Q: The target is GlbO, a group 2 truncated hemoglobin, and the binder is a 65-residue minibinder.

Target sequence: MSTEVPGGSQPNSPTPAQTFYDEVGGAETFHKITARFYKEVAADEVLKPLYPEEDLGPAERRLRMFLEQYWGGPRTYSDERGHPRLRMRHHPFTIGPIERDAWLRCMHTAIASIDSATLDDVHRRALTDYMEMAANSMMNSMI

Starting binder: MSESEEEEALDRAFDKRMDELTRLNDKLFRALKRAESGEEAEEIRELRQENYRAFFEFIRQFFNQ

Structure prediction before any mutation:
Amino acid sequence: MSTEVPGGSQPNSPTPAQTFYDEVGGAETFHKITARFYKEVAADEVLKPLYPEEDLGPAERRLRMFLEQYWGGPRTYSDERGHPRLRMRHHPFTIGPIERDAWLRCMHTAIASIDSATLDDVHRRALTDYMEMAANSMMNSMI
Amino acid sequence: MSESEEEEALDRAFDKRMDELTRLNDKLFRALKRAESGEEAEEIRELRQENYRAFFEFIRQFFNQ
Repeated sequence: MSTEVPGGSQPNSPTPAQTFYDEVGGAETFHKITARFYKEVAADEVLKPLYPEEDLGPAERRLRMFLEQYWGGPRTYSDERGHPRLRMRHHPFTIGPIERDAWLRCMHTAIASIDSATLDDVHRRALTDYMEMAANSMMNSMI
Repeated sequence: MSESEEEEALDRAFDKRMDELTRLNDKLFRALKRAESGEEAEEIRELRQENYRAFFEFIRQFFNQ
């Protein structure tokens, strides 16, 4: 009752209904991106050997949940990752500039596959900038 | 402190930091969309790059074992 008074930090403020995740089409768009990314990975002679498992589905699901959460979607990644054994599944892997460039090529192709009505220039650039930093951060070896 | 308790504490710290950086990412993207000049937009893009760097430094510590 009294919480309807304007001027407080009360729940009657509009919830920001739109996160980045929502604005770009939510789960459908992130699934399209990660599915296309791993399709490109499976055909890439540089990246394919780096994935020890024949089925890339679990890797796709983990990446999708991670990206969804980072961009304002469901907290599924945090909820499922909260077990200590999740860290044991991420073995160190050294990649260099050749692998980084292949990773970015696959990811750029995946992002480019989303039409502009779904992923406009502002959102597309934001994702691309993020992915470039992600790829650079994956390198252990420099010059 | 037991190894299980240390792992739970690390998980909570990870989740807290993940939430902080994720919320900042959304806030900076909102600010970029509202920018009224190219100079303001570029300043915000620089802040977004700094947030990405902090996020990936945090992630690298967690995944590069």

Where do they meet?

A: The binder's two helices cover a largely helical site, where target Phe66, Tyr70, Trp71, Tyr77, Tyr130 and Met133 offer hydrophobic surface and Glu23, Arg75 and Arg81 offer charges. All structures and outcomes here come from computation, not experiment.

Q: What does mutating binder Phe14 to Ile do?

A: Phe14 rests against target Tyr77 and Arg81. The variant scores level with the start, which remains the incumbent, or best design so far. Ile14 makes no lasting contact, so the ring seems dispensable.

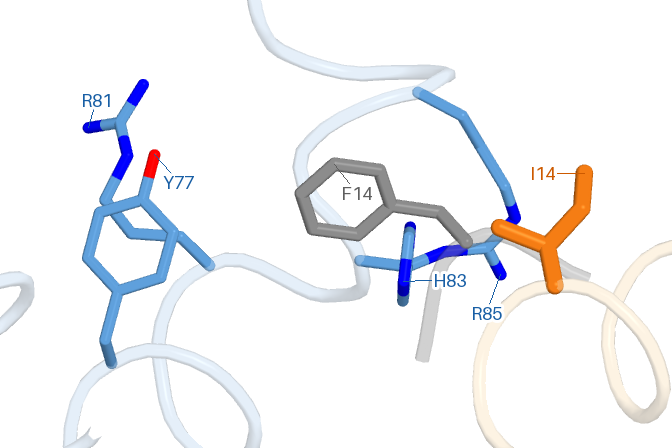
Phe14 to Ile, with the old side chain gray, the new one orange, and target Tyr77, Arg81, His83 and Arg85 blue. These views use one predicted model apiece and draw its polar contacts as dashes; the text counts only contacts that most of the models share.

Q: And binder Glu7 to Asp with Asn25 to Lys?

A: Glu7 grazes target Arg87, and Asn25 lies against target Tyr70 and Trp71. The pair scores far below the incumbent. Lys25 keeps those neighbors, but the binder shifts. A long, charged side chain may fit poorly between the rings, though its effect is not isolated.

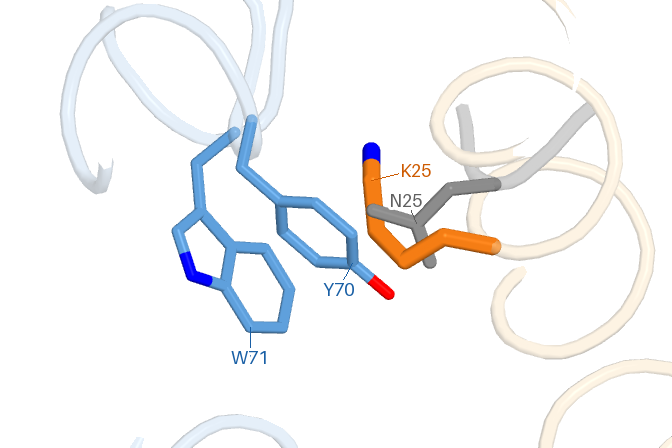
Asn25 to Lys beside target Tyr70 and Trp71.

Q: What about Met18 to Phe, in the binder's first helix?

A: Met18 touches target Phe66. This variant outperforms the start in silico by a wide margin and becomes the incumbent. Phe18 reaches target Gln69, Tyr70 and Tyr77 as well as Phe66, suggesting that a broad, rigid ring fills this aromatic hollow better than a slender methionine.

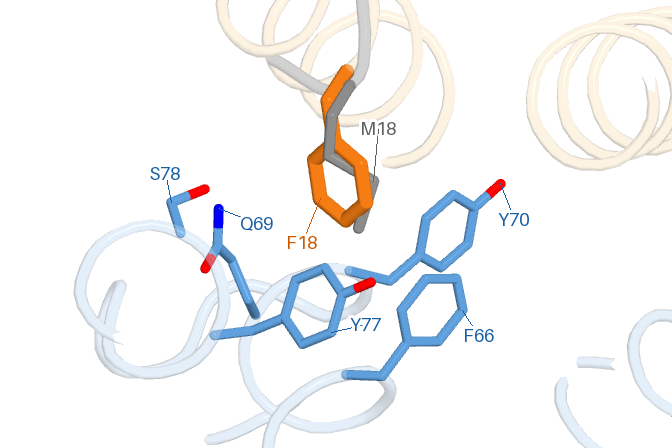
Met18 to Phe among target Phe66, Gln69, Tyr70 and Tyr77.

Q: And Phe55 to Leu with Phe58 to Leu, in its second helix?

A: Phe55 meets target Phe66, Tyr70 and Tyr130, while Phe58 has no stable target partner. The variant scores above the incumbent, and both mutations carry forward. Leu55 keeps the same neighbors, and binder Asn25 and Asn51 gain hydrogen bonds to target Tyr70, the former to its backbone. Smaller side chains may let the helices settle better, but neither mutation alone can take credit.

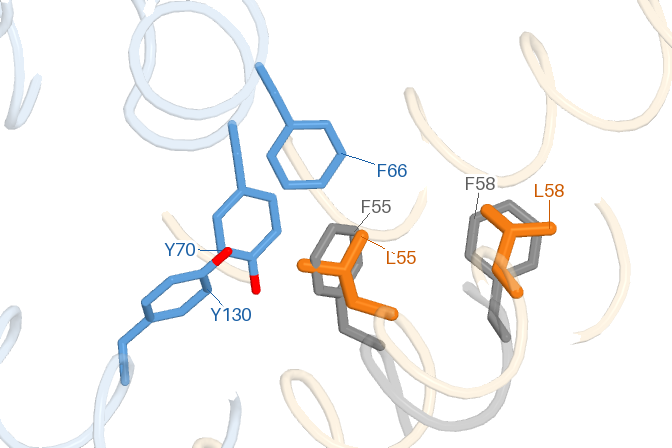
Phe55 to Leu and Phe58 to Leu, with target Phe66, Tyr70 and Tyr130.

Q: How does binder Ser4 to Glu with Phe62 to Tyr fare?

A: Ser4 has no consistent contact, and Phe62 brushes target Arg81. The result is a near tie, so the incumbent stays. Tyr62 hydrogen-bonds to that arginine without evident benefit.

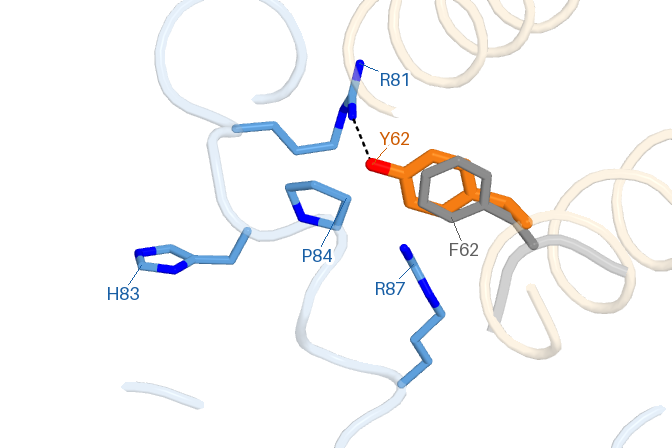
Phe62 to Tyr near target Arg81, His83, Pro84 and Arg87.

Q: And binder Glu7 to Asp alone?

A: Glu7 only skims target Arg87. The variant scores about the same and is not kept. Asp7 lies against target Pro84, and its harmlessness here points to Lys25 as the likelier cause of the earlier drop.

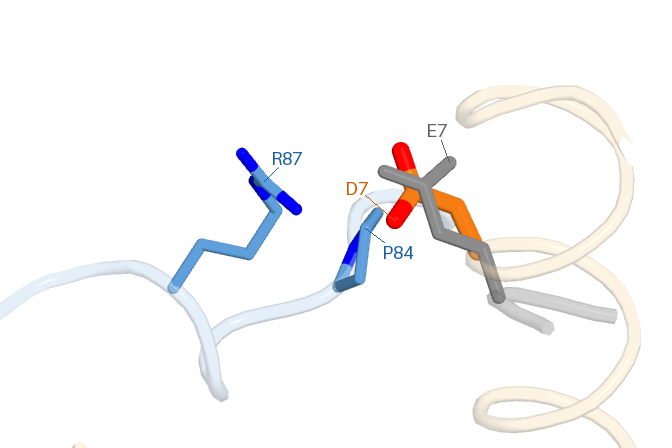
Glu7 to Asp with target Pro84 and Arg87.

Q: What happens with binder Leu55 to Lys?

A: Leu55 nestles among target Phe66, Tyr70 and Tyr130. The variant underperforms badly in silico. No reliable binding arrangement emerges, plausibly because burying a charge among those rings is costly.

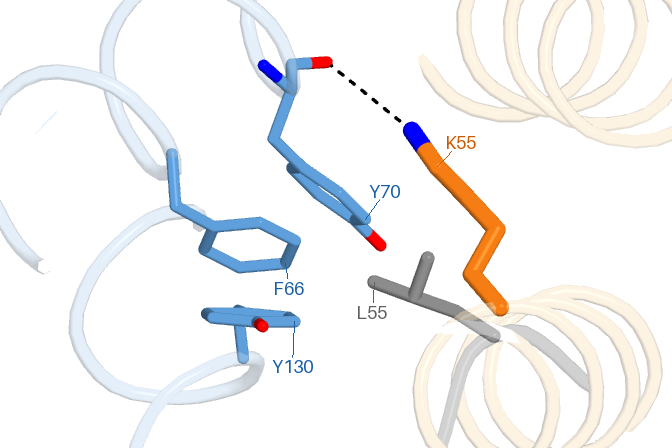
Leu55 to Lys with target Phe66, Tyr70 and Tyr130.

Q: And binder Phe62 to Tyr by itself?

A: Phe62 has only glancing contact with target Arg81. The variant roughly matches the incumbent without replacing it. Tyr62 hydrogen-bonds to the arginine while binder Asp11 loses its salt bridge there, so gain and loss may cancel.

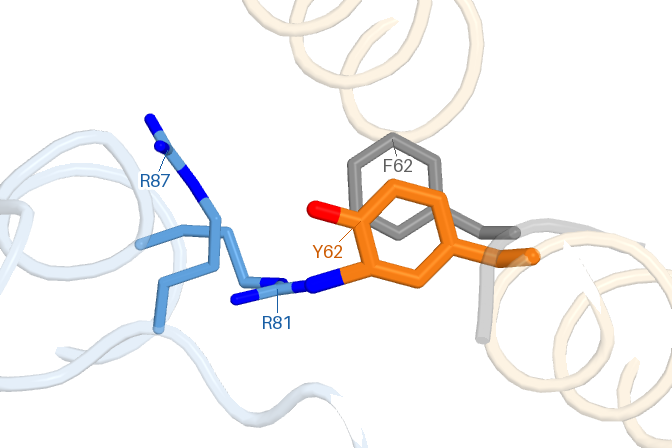
Phe62 to Tyr beside target Arg81 and Arg87.

Q: What of binder Glu7 to Asp with Asp11 to Thr?

A: Glu7 grazes target Arg87, and Asp11 forms salt bridges with target Arg81 and Arg87. The variant scores on par with the incumbent, which stays. Both new residues make only faint contact, suggesting that those bridges add little.

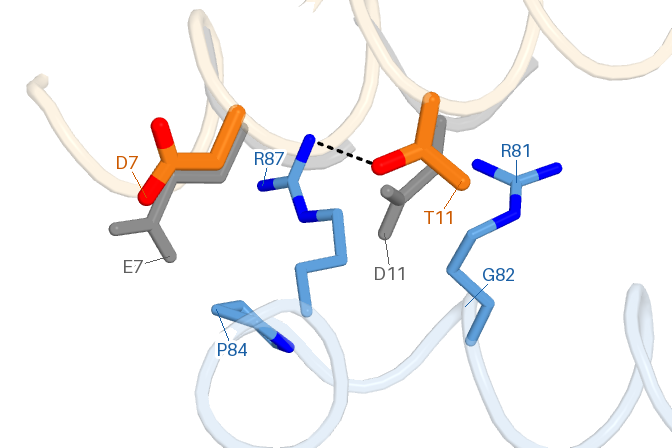
Asp11 to Thr and Glu7 to Asp near target Arg81, Gly82, Pro84 and Arg87.

Q: And binder Asp11 to Trp with Phe56 to Glu?

A: Asp11 holds those bridges, and Phe56 covers target Tyr130, Met133, Ala134 and Ser137. This pair scores far below the incumbent. The binder shifts, Trp11 leans on target Arg81 and Gly82, and Glu56 loses the hydrophobic patch. Trading a ring for a charge is the likelier cause, though Trp11 may contribute.

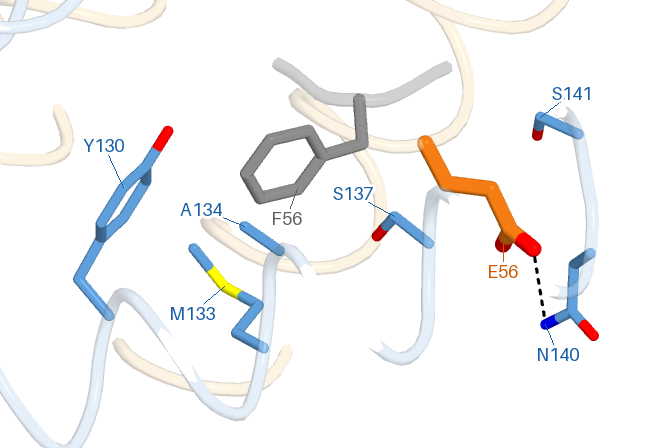
Phe56 to Glu with target Tyr130, Met133, Ala134 and Ser137.

Q: What does binder Phe18 to Ala do?

A: Phe18 spans target Phe66, Gln69, Tyr70 and Tyr77. In silico, the variant greatly underperforms the incumbent. Ala18 holds none of these contacts, presumably leaving the hollow empty.

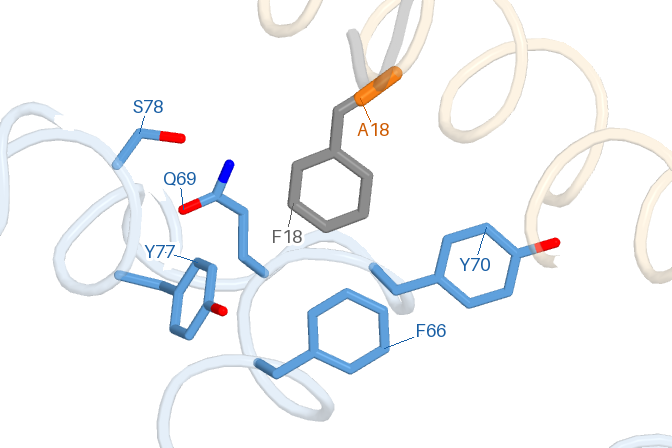
Phe18 to Ala among target Phe66, Gln69, Tyr70 and Tyr77.

Q: And binder Asp15 to Glu with Phe29 to Leu?

A: Asp15 pairs with target Arg81, and Phe29 sits against target Phe20, Val122, His123 and Ala126. The variant scores below the incumbent. Glu15 keeps its bridge, but Leu29 touches only target Phe20 and Trp71, and binder Arg30 loses its bridge to target Glu23. Leucine may be too small for this patch, though the mutations are not separated.

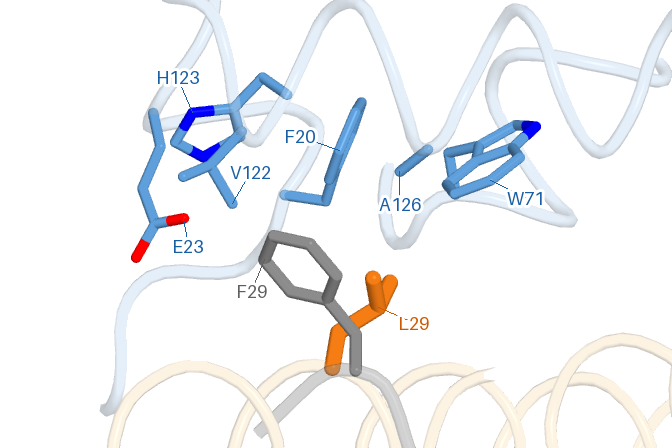
Phe29 to Leu with target Phe20, Trp71, Val122, His123 and Ala126.

Q: What if binder Phe18 goes back to Met and Leu55 to Phe?

A: Both residues touch target Phe66 and Tyr70, among others. The double reversal scores far below the incumbent. Met18 scarcely reaches target Phe66, and although Phe55 keeps its neighbors, the hydrogen bonds to target Tyr70 disappear. This fits with undoing the earlier gains.

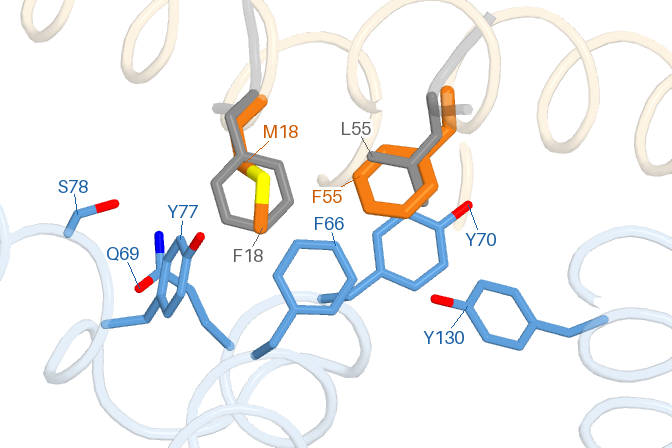
Leu55 to Phe and Phe18 to Met among target Phe66, Tyr70, Tyr77 and Tyr130.

Q: How about binder Tyr52 to Glu?

A: Tyr52 contacts target Tyr70, Trp71, Asp129, Tyr130 and Met133. The variant scores about even and is not adopted. Glu52 retains target Tyr130 and Met133, while binder Arg48 gains a hydrogen bond to the backbone of target Ala126. That may compensate, but the contacts do not fully explain the tolerance.

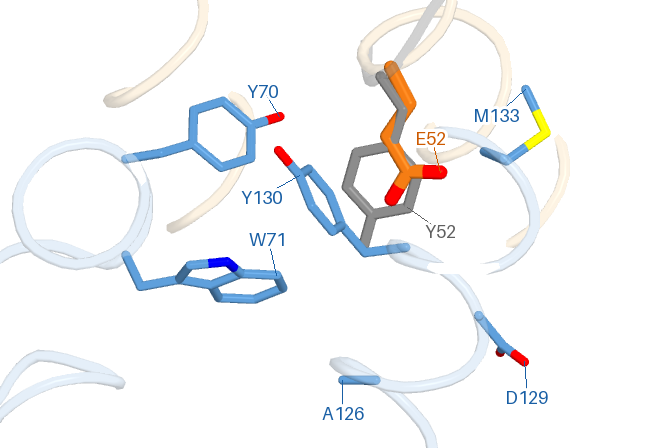
Tyr52 to Glu with target Tyr70, Trp71, Asp129, Tyr130 and Met133.

Q: And Gln65 to Ser, at the binder's end?

A: Gln65 has no persistent target contact. The outcome is essentially unchanged, and the incumbent stays. Ser65 is equally unengaged, which probably explains why.

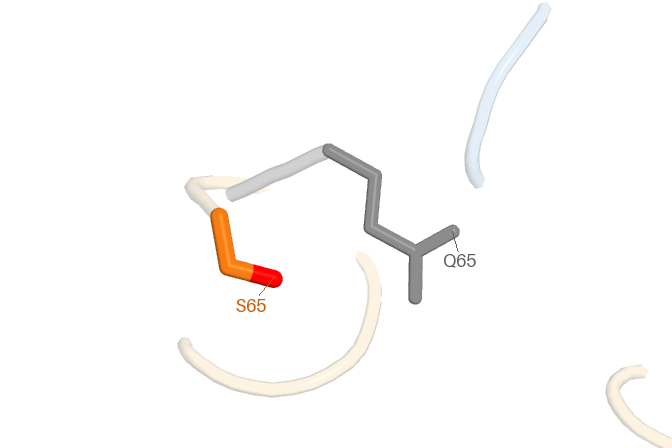
Gln65 to Ser, with the old binder laid onto the new pose and no target residue near enough to draw.

Q: What about binder Phe18 to Met with Leu55 to His?

A: Together, Phe18 and Leu55 cover target Phe66, Gln69, Tyr70, Tyr77 and Tyr130. The variant underperforms heavily in silico. His55 keeps its neighbors and hydrogen-bonds to target Tyr130, but Met18 retains only target Phe66. Losing the ring could suffice, so histidine's own effect is unclear.

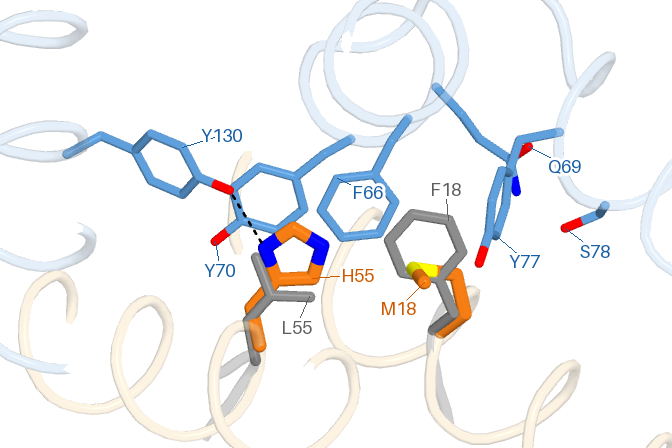
Phe18 to Met and Leu55 to His among target Phe66, Tyr70, Tyr77 and Tyr130.

Q: And binder Phe14 to Leu with Phe18 to Gln?

A: Phe14 lies against target Tyr77 and Arg81, and Phe18 fills the aromatic hollow. The pair scores far below the incumbent. Leu14 loses steady contact, and Gln18 only brushes its surroundings. Since Ile14 is tolerated in the starting design, the polar glutamine is the likelier problem.

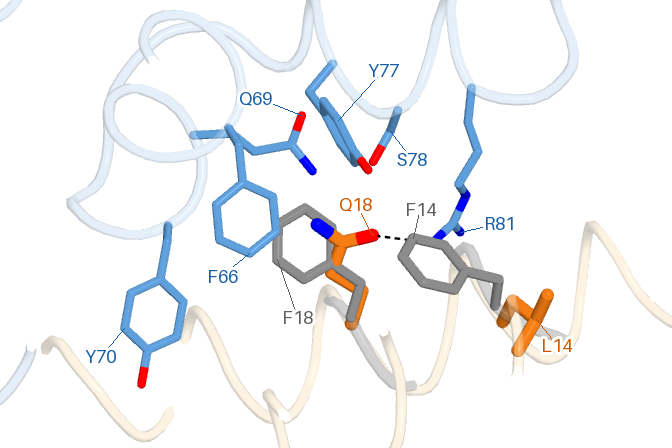
Phe18 to Gln and Phe14 to Leu with target Phe66, Tyr70, Tyr77 and Arg81.

Q: What does binder Asp11 to Thr do alone?

A: Asp11 bridges to target Arg81 and Arg87. The variant scores level with the incumbent and is not kept. Thr11 hydrogen-bonds to target His83 instead, again suggesting that the bridges are replaceable.

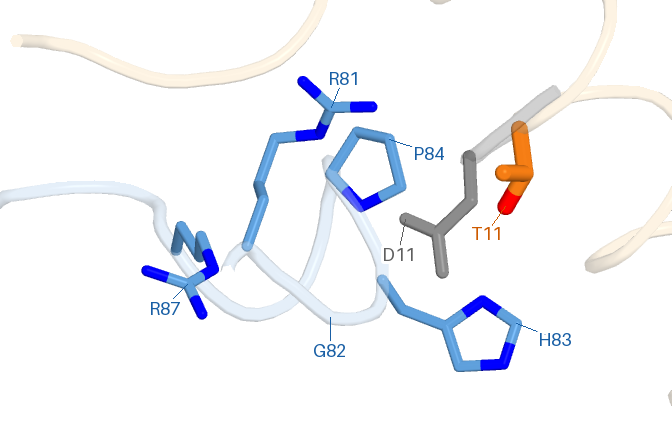
Asp11 to Thr near target Arg81, His83 and Arg87.

Q: Which design is best overall?

A: The one carrying Met18 to Phe, Phe55 to Leu and Phe58 to Leu. It scores far above the start, with a confidently predicted interface.

Final binder: MSESEEEEALDRAFDKRFDELTRLNDKLFRALKRAESGEEAEEIRELRQENYRALFELIRQFFNQ

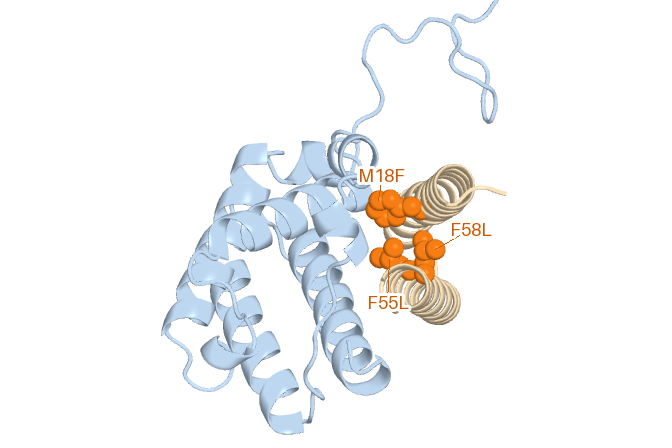
The final complex, with the target pale blue, the binder pale orange and side chains that differ from the start as orange spheres.

Q: So what does this target want from a binder?

A: The predictions favor hydrophobic coverage around target Phe66 and Tyr70, above all from phenylalanine at binder position 18, supported by leucine at 55 in combination with Leu58. Paired mutations suggest, less firmly, keeping the rings of binder Phe29 and Phe56 and the small, neutral Asn25.

Binder positions 7, 11, 14, 62, 65 and even 52 tolerate some substitution, and extra hydrogen bonds at the rim bring no evident gain in predicted binding. The clearest things to avoid are a small or flexible side chain at 18 and lysine at 55, and probably also charges at 25 and 56.